Q: The target is an anti-sigma factor antagonist from Microvirga.

Its sequence is: MKIALEALDGDAAVLRLDGRLDAAAAPKVQKSLEEALAQGRAHIAVDLDQVSFIDSTGLGTLVSGLKASRRAEGNLRLVAPGAQVRKLLRLTTLDRVFTVSETLEGA

The starting binder is an antibody Fv, numbered sequentially along each chain: VH: EVQLVESGAEVKKPGSSVKVSCKASGYTEDIYIIHWVRQAPGQGLEWMGGILPVLDTPYYAQKFQGRVTITADESTSTAYMELSSLRSEDTAVYYCARASFFRPYAFDVWGQGTTVTVSS VL: QSALTQPASVSGSLGQSVTISCTGTSSDIVDIELVSWYQQHPGKAPNLMIYETKRASGVSNRFSGSKSGNTASLTISGLQAEDEADYYCSSLAGSGIVVFGGGTKLTVL

This is the structural model for those sequences.
């Protein structure tokens, strides 16, 4: 899993992920989300365009990030999820919970 | 082993409200959904709604939208279901049940049920 | 009335097999792939038996789930007296909504 955190204008950030968001990757992704929030970046976009797979641990990391962003009076949104990720969001009913867009500019 | 313990039986007058609690105990996954299912005497199971406590996100059956409020207190591992404007048809056993959020369709732990009787 | 249809009752003799059907009325609303089965004895809470085609933990291998077309089925082999109960199917309907079938009373003869 390659992870890049980039600050955007205002209190926003993008977290770009490349690879598998599974139990092995989850601790690093969680740490990056925590770092963004510690910098005052309450509005986080998680870029899933290069994410090939997410399991239950990976989804749990995104749910925990959303909770933390809401507590900071912001939000966590998902950008460009692939077909597998979209199916998993619908199956878990998280498609009603997460804001999903196809591009970063959809903020 | 996860257990769900519900609050005790209630007798209510028409037009009032009832609030049933569901306390989770034991070792469990970090993320789960609490569902509420009722069963009127001699009738089948009826899903009312559920909640994802970690995000405080409730889900409601259309039939109960506007009358039911589902909440959770993650710090006490307790979910609540409040049904307002009670009618005699609301007399039922009210169950809470748990599902992993990854398998929200599979209710693998059930509370003992709370009998709510609505009579004048 | 539910988007899942079950027979009101079924019966079978000790040692035989029975099958309980659960048919979706609309594939656009009910996902038959995500059917769960529950057993309920009188005065007790329901108990998860099958989810999709897998047995829940601790459930006897006499219980099996299958699906074909828009119908899920629960099969109970080697019927025993304690299998006499009500059986419910349920499924995830779109938008995170859960629906239950009307229930099937199993009588063991």
């Amino acid at each position: 899993m390659k992870i890049a955190l980039e600050a955007l204008d205002g209190d926003a950030a993008v977290l770009r992920l490349d690879g598998r968001l599974d139990a092995a990757a989850a601790p690093k992704v969680q740490k990056s989300l925590e770092e963004a929030l510690a910098q005052g970046r309450a509005h986080i976009a998680v870029d899933l365009d290069q994410v090939s797979f997410i399991d239950s641990t990976g989804l749990g990391t995104l749910v925990s990030g959303l909770k933390a962003s809401r507590r900071a009076e912001g939000n966590l949104r998902l950008v460009a999820p692939g077909a597998q990720v979209r199916k998993l969001l619908r199956l878990t009913t998280l498609d009603r919970v997460f804001t999903v867009s196809e591009t970063l500019e959809g903020a | 082993e996860v257990q769900l313990v519900e609050s005790g039986a209630e007798v209510k007058k028409p037009g009032s409200s009832v609030k049933v609690s569901c306390k989770a105990s034991g070792y469990t996954e970090d993320i789960y959904i609490i569902h509420w299912v009722r069963q009127a005497p001699g009738q089948g199971l009826e899903w009312m709604g559920g909640i994802l406590p970690v995000l405080d996100t409730p889900y409601y059956a259309q039939k109960f939208q506007g009358r039911v409020t589902i909440t959770a207190d993650e710090s006490t591992s307790t979910a609540y279901m409040e049904l307002s404007s009670l009618r005699s048809e609301d007399t039922a056993v009210y169950y809470c049940a748990r599902a992993s959020f990854f398998r929200p369709y599979a209710f693998d732990v059930w509370g003992q049920g709370t009998t709510v009787t609505v009579s004048s | 009335q539910s988007a899942l249809t079950q027979p009101a009752s079924v019966s079978g003799s000790l040692g035989q097999s029975v099958t309980i059907s659960c048919t979706g009325t609309s594939s656009d609303i009910v996902d038959i792939e995500l059917v769960s089965w529950y057993q309920q004895h009188p005065g007790k809470a329901p108990n998860l038996m099958i989810y999709e085609t897998k047995r829940a933990s601790g459930v006897s291998n006499r219980f099996s789930g299958s699906k074909s077309g828009n119908t899920a089925s629960l099969t109970i082999s080697g019927l025993q007296a304690e299998d006499e109960a009500d059986y419910y199917c349920s499924s995830l309907a779109g938008s995170g909504i859960v629906v239950f079938g009307g229930g099937t009373k199993l009588t063991v003869l």

What site does it cover?

A: A mostly helical surface, with hydrophobic residues such as L59, V63 and L94 and basic ones such as K67 and R96. The VH loops supply most of the contacts. Every structure and outcome here is a computed prediction, and none comes from an assay.

Q: With the starting design as the incumbent, what does VH V54W do?

A: It is expected to hurt badly. In CDR-H2, V54 rests against target K67, and with tryptophan the antibody cannot be placed reliably. The large ring may not fit there.

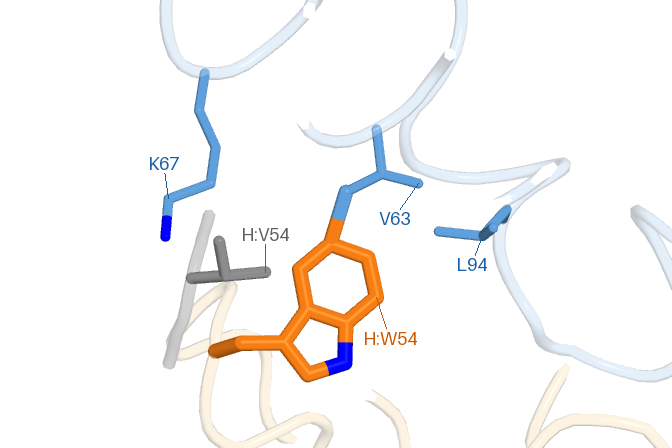
VH V54W, with the old side chain gray, the new one orange, and target V63, K67 and L94 blue. Each close-up shows one of several predicted models, with close polar atoms joined by dashes; the text follows the consensus of the predictions, so the two can differ.

Q: What about VH F102Q?

A: This mutant is predicted to diminish binding. The CDR-H3 phenylalanine lies against target S56 and L59, whereas glutamine only grazes D55 and S56. Contacts also shift around CDR-H2. A flexible polar side chain probably covers the target's leucine less well than a ring does.

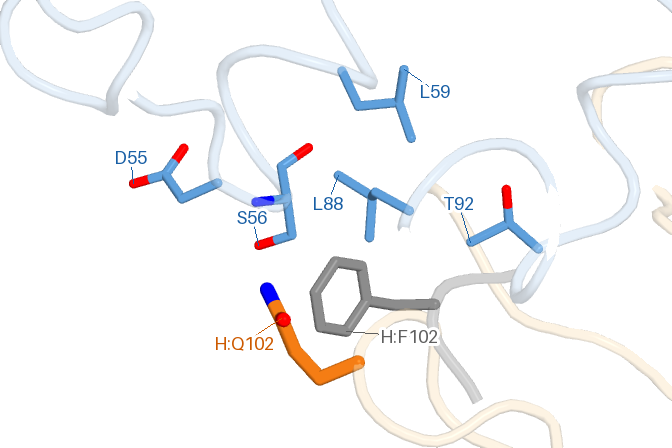
VH F102Q beside target D55, S56, L59, L88 and T92.

Q: And VH L52I?

A: Binding is predicted to diminish sharply. L52 in CDR-H2 only brushes target L94, yet the mutant has no dependable docked structure. So light a contact does not explain this, though isoleucine branches closer to the backbone and might disturb the loop.

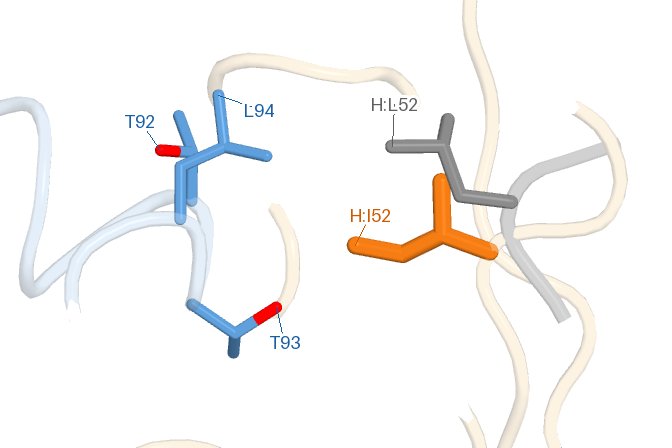
VH L52I near target T92, T93 and L94.

Q: How does VH Y59Q fare?

A: It is expected to hurt a great deal. This CDR-H2 tyrosine hydrogen-bonds to target T93 and leans on T93 and R96, while the mutant's placement is uncertain. Glutamine can also form hydrogen bonds, so the missing feature may be the broad ring.

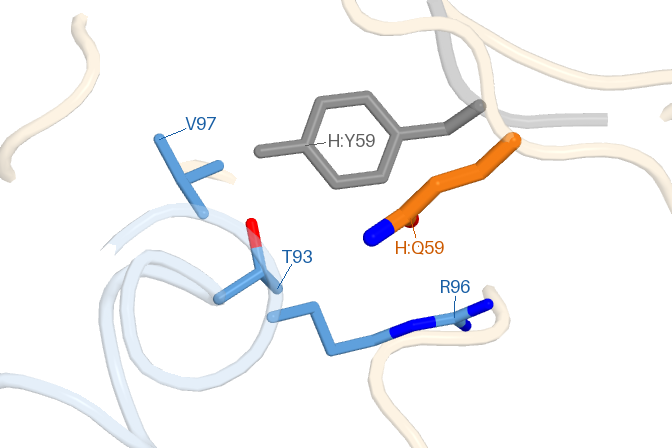
VH Y59Q with target T93, R96 and V97.

Q: What of VH T57M, F102Y and P104L together?

A: The combination is predicted to diminish binding greatly. In the incumbent, T57 touches target V97, F102 meets S56 and L59, and P104 sits on T92. The mutant yields no trustworthy arrangement. All three edits add bulk, but none can be blamed individually.

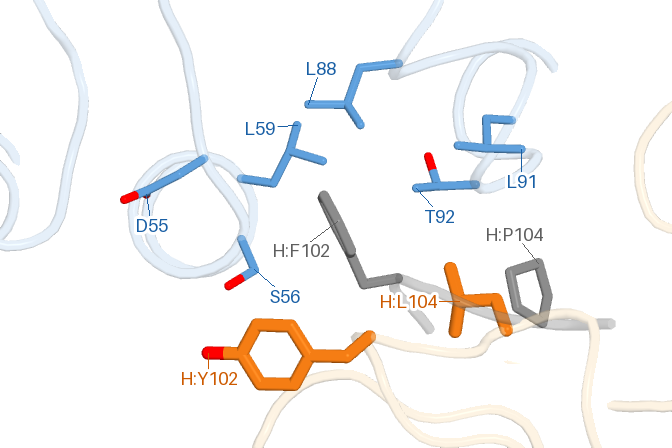
VH F102Y and P104L, with the mutant laid onto the incumbent's pose, near target D55, S56, L59, L88, L91 and T92.

Q: What does VH T57D do?

A: It is predicted to boost binding greatly, and this mutant becomes the incumbent. Where threonine touches target V97, aspartate forms a salt bridge with R96. VL D31 also gains a salt bridge to target R90, while VH L55, VH Y59 and VL S95 lose hydrogen bonds. Pairing charges with the arginines apparently outweighs those losses.

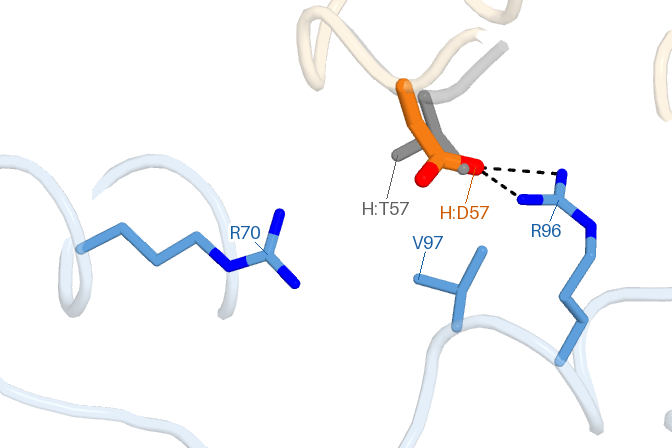
VH T57D beside target R70, R96 and V97.

Q: And VH D57T with VL E33D and T53S?

A: That set is expected to hurt severely. Threonine gives up the bridge to target R96 and returns to V97, and VH Y59 regains its hydrogen bond to target T93. Neither VL position has a steady contact before or after. The lost bridge is the likeliest cause, since the same VH exchange, made alone in the other direction, has a large effect.

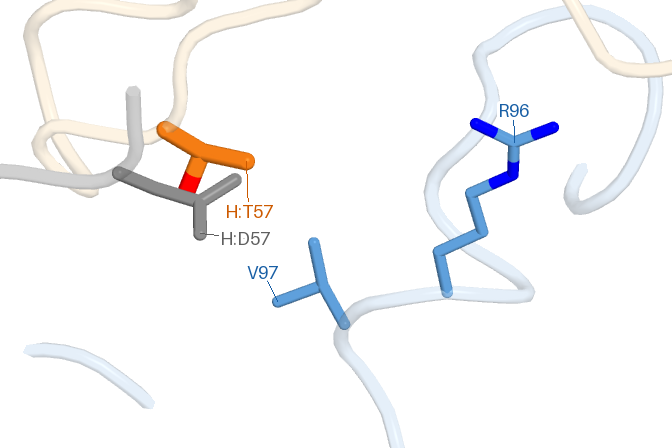
VH D57T with target R96 and V97.

Q: How about VH D57R with VL S95N and G96D?

A: Together they are predicted to diminish binding. VH R57 replaces the salt bridge with a hydrogen bond to the backbone of target R96. VL N95 and G94 gain backbone hydrogen bonds to that arginine, and the faint contact of VL position 96 moves from target T93 to R96. These bonds seem not to replace the charge pair, although the edits' effects cannot be separated.

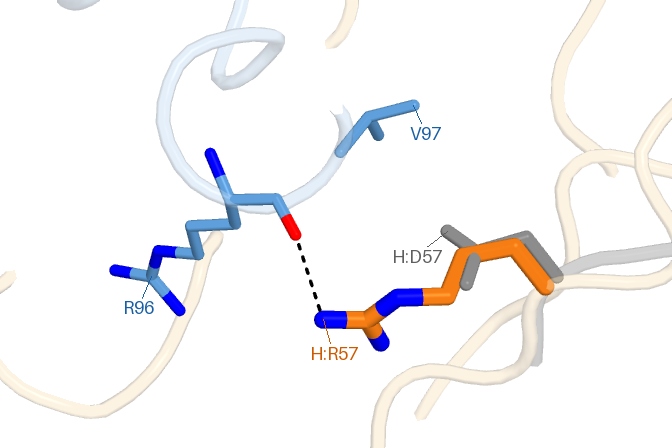
VH D57R near target R96 and V97.

Q: What happens with VH S100A and F101W plus VL D31Y?

A: This mutant is expected to hurt. VH F101 covers target L59, G60 and L94, while tryptophan covers S56, L59, T92 and L94, and neighbouring VH F102 loses its packing against S56, L59 and L88. VL Y31 only skims target R90, without the salt bridge. VH position 100 makes no lasting contact either way. This mutant alone cannot show which edit is responsible.

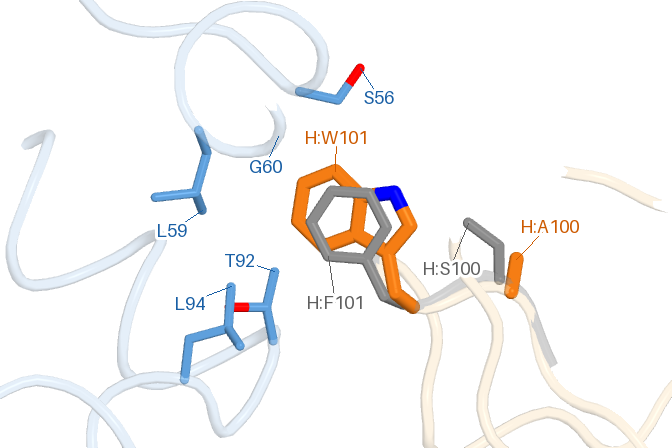
VH F101W and S100A with target S56, L59, G60, T92 and L94.

Q: And VL D31Y by itself?

A: It is expected to help, and it joins VH T57D in the incumbent. This CDR-L1 position trades its salt bridge to target R90 for a hydrogen bond and adds packing against L91. VH L55 and D57 also pick up target V97. Tyrosine plausibly suits a spot where an arginine adjoins a leucine, offering a hydroxyl to one and a ring to the other.

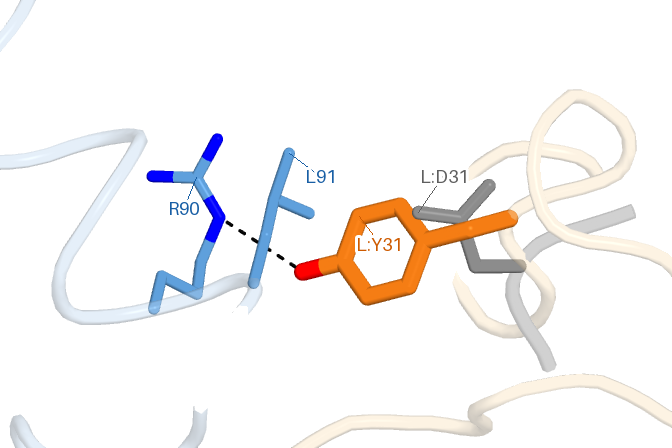
VL D31Y beside target R90 and L91.

Q: What do VH V54Y, L55W and Y59W do together?

A: They are predicted to diminish binding steeply. Y54 keeps little of valine's contact with target K67. W55 still meets L66 and V97 and now lies against R70, but loses V63, K67 and the backbone hydrogen bond to R70. W59 stays on R96. Target K67 also switches its salt bridge from VH E74 to VH D30. The larger side chains may collectively crowd CDR-H2.

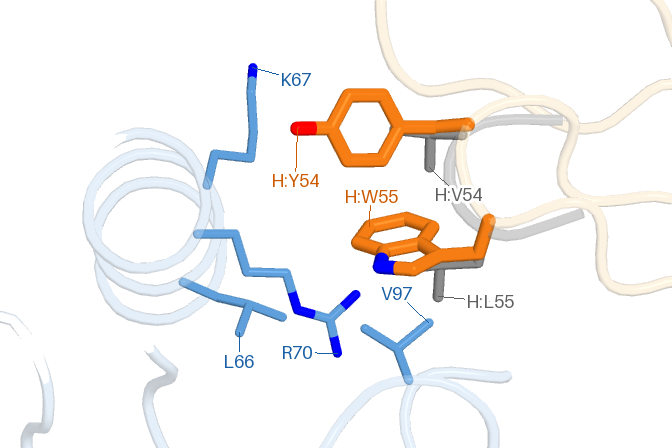
VH L55W and V54Y, with the incumbent laid onto the mutant's pose, near target L66, K67, R70 and V97.

Q: How does VL S95E compare?

A: Predicted binding is essentially unchanged, so the incumbent stays. Serine and glutamate alike make only glancing contact with target R96 from CDR-L3. An acid near an arginine does not necessarily form a salt bridge.

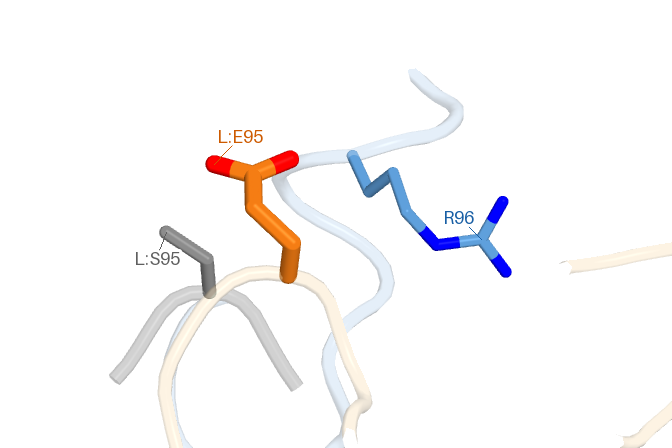
VL S95E with target R96.

Q: And VL L92Y?

A: Tyrosine is expected to hurt here. It keeps the CDR-L3 leucine's contact with target L91, adds T93 and hydrogen-bonds to the backbone of R90, while VH F102 loses target D55. The contacts, mostly gains, offer no clear explanation.

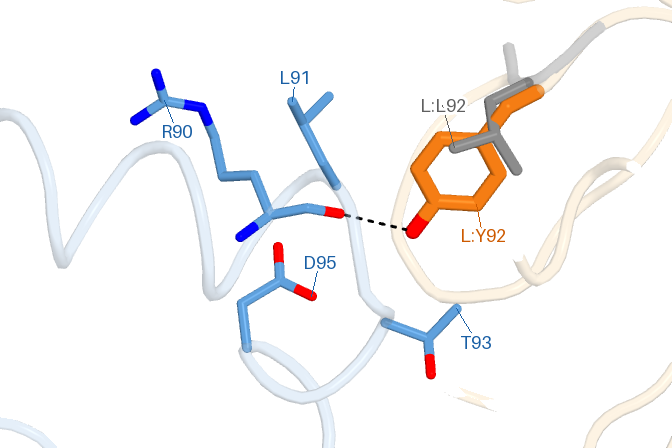
VL L92Y near target R90, L91, T93 and D95.

Q: What about VH P104N?

A: The edit is predicted to diminish binding. Asparagine sits on target T92 as proline does, and adds hydrogen bonds to the backbone of L91 and T92. Proline's rigidity may do more for CDR-H3 than those bonds, which must also compete with water.

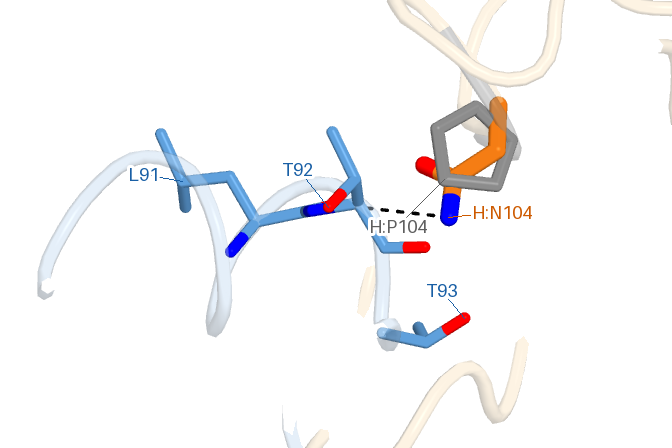
VH P104N beside target L91, T92 and T93.

Q: What does VH S100A do alone?

A: It is expected to make no real difference and is not kept. Neither side chain holds a target contact. VH F102 loses packing against target D55, L59 and L88 without evident cost. With VL D31Y favourable alone, suspicion in the earlier combination falls on VH F101W, though that edit is not isolated.

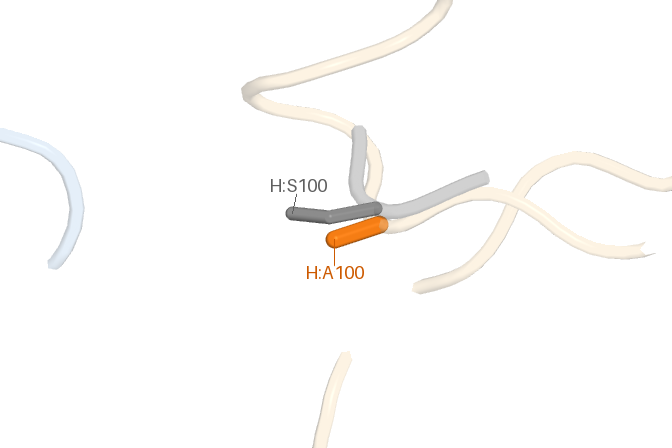
VH S100A, with no target residue close enough to draw.

Q: And VH P53V with VL I97T and V98I?

A: This mutant is predicted to boost binding and becomes the incumbent. None of these positions, in CDR-H2 and CDR-L3, steadily touches the target before or after, so contacts do not explain the gain. An effect on loop shape is possible, and credit belongs to the set.

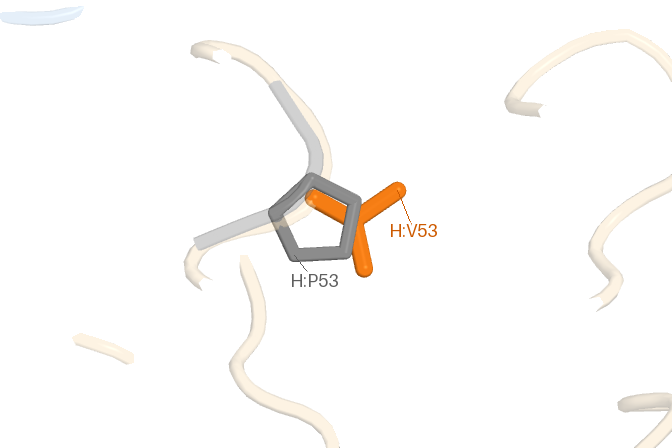
VH P53V, with no target residue near enough to show.

Q: How does VH I31W fare?

A: It is expected to hurt. The CDR-H1 isoleucine fits against target G60 and V63, while tryptophan meets V63 and S64. Glycine leaves a shallow hollow on a helix, which the smaller side chain may fill better.

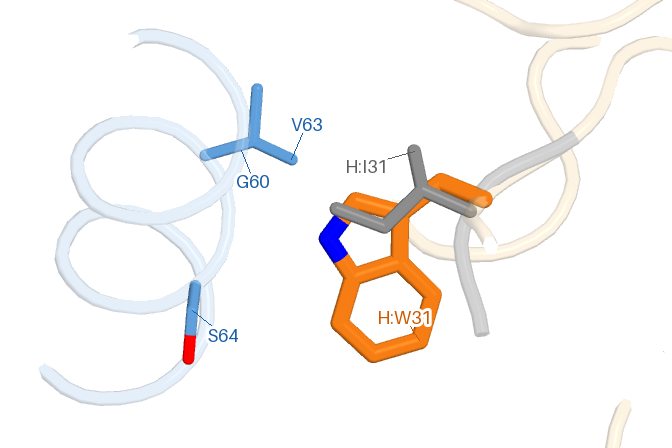
VH I31W with target G60, V63 and S64.

Q: Which design is best overall?

A: The incumbent carrying VH P53V and T57D with VL D31Y, I97T and V98I, which is predicted to bind far better than the start.

Its sequence is: VH: EVQLVESGAEVKKPGSSVKVSCKASGYTEDIYIIHWVRQAPGQGLEWMGGILVVLDDPYYAQKFQGRVTITADESTSTAYMELSSLRSEDTAVYYCARASFFRPYAFDVWGQGTTVTVSS VL: QSALTQPASVSGSLGQSVTISCTGTSSDIVYIELVSWYQQHPGKAPNLMIYETKRASGVSNRFSGSKSGNTASLTISGLQAEDEADYYCSSLAGSGTIVFGGGTKLTVL

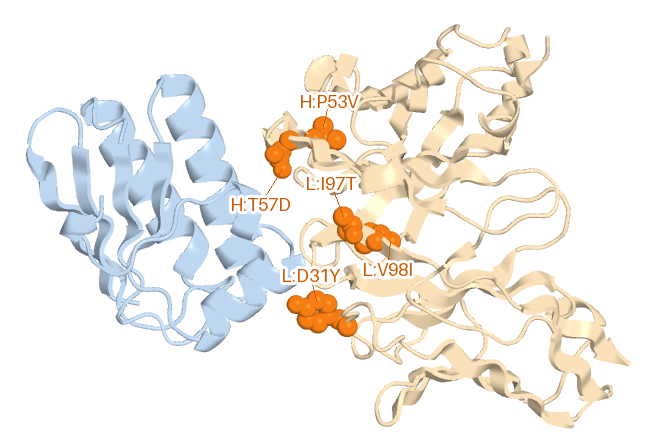
The final complex, with the target pale blue, the binder pale orange and the side chains that differ from the start as orange spheres.

Q: What does this target want from a binder?

A: The predictions favor a hydrophobic centre with partners for the surrounding basic residues. VH F101 and F102 put aromatic rings around target L59, and aliphatic VH I31, V54 and L55 follow the helix from G60 to K67. VH P104 sits on target T92, and VL L92 on L91. The clearest gain is an aspartate at VH 57 paired with target R96, which the ring of VH Y59 also supports. Tyrosine at VL 31 serves target R90 and L91, and framework VH E74 pairs with K67.

They disfavor extra bulk at VH 31, VH 54 and VL 92, polar amides in place of VH Y59, F102 or P104, and even isoleucine for VH L52. Added hydrogen bonds do not reliably improve predicted binding, while loop residues with no steady target contact can still matter.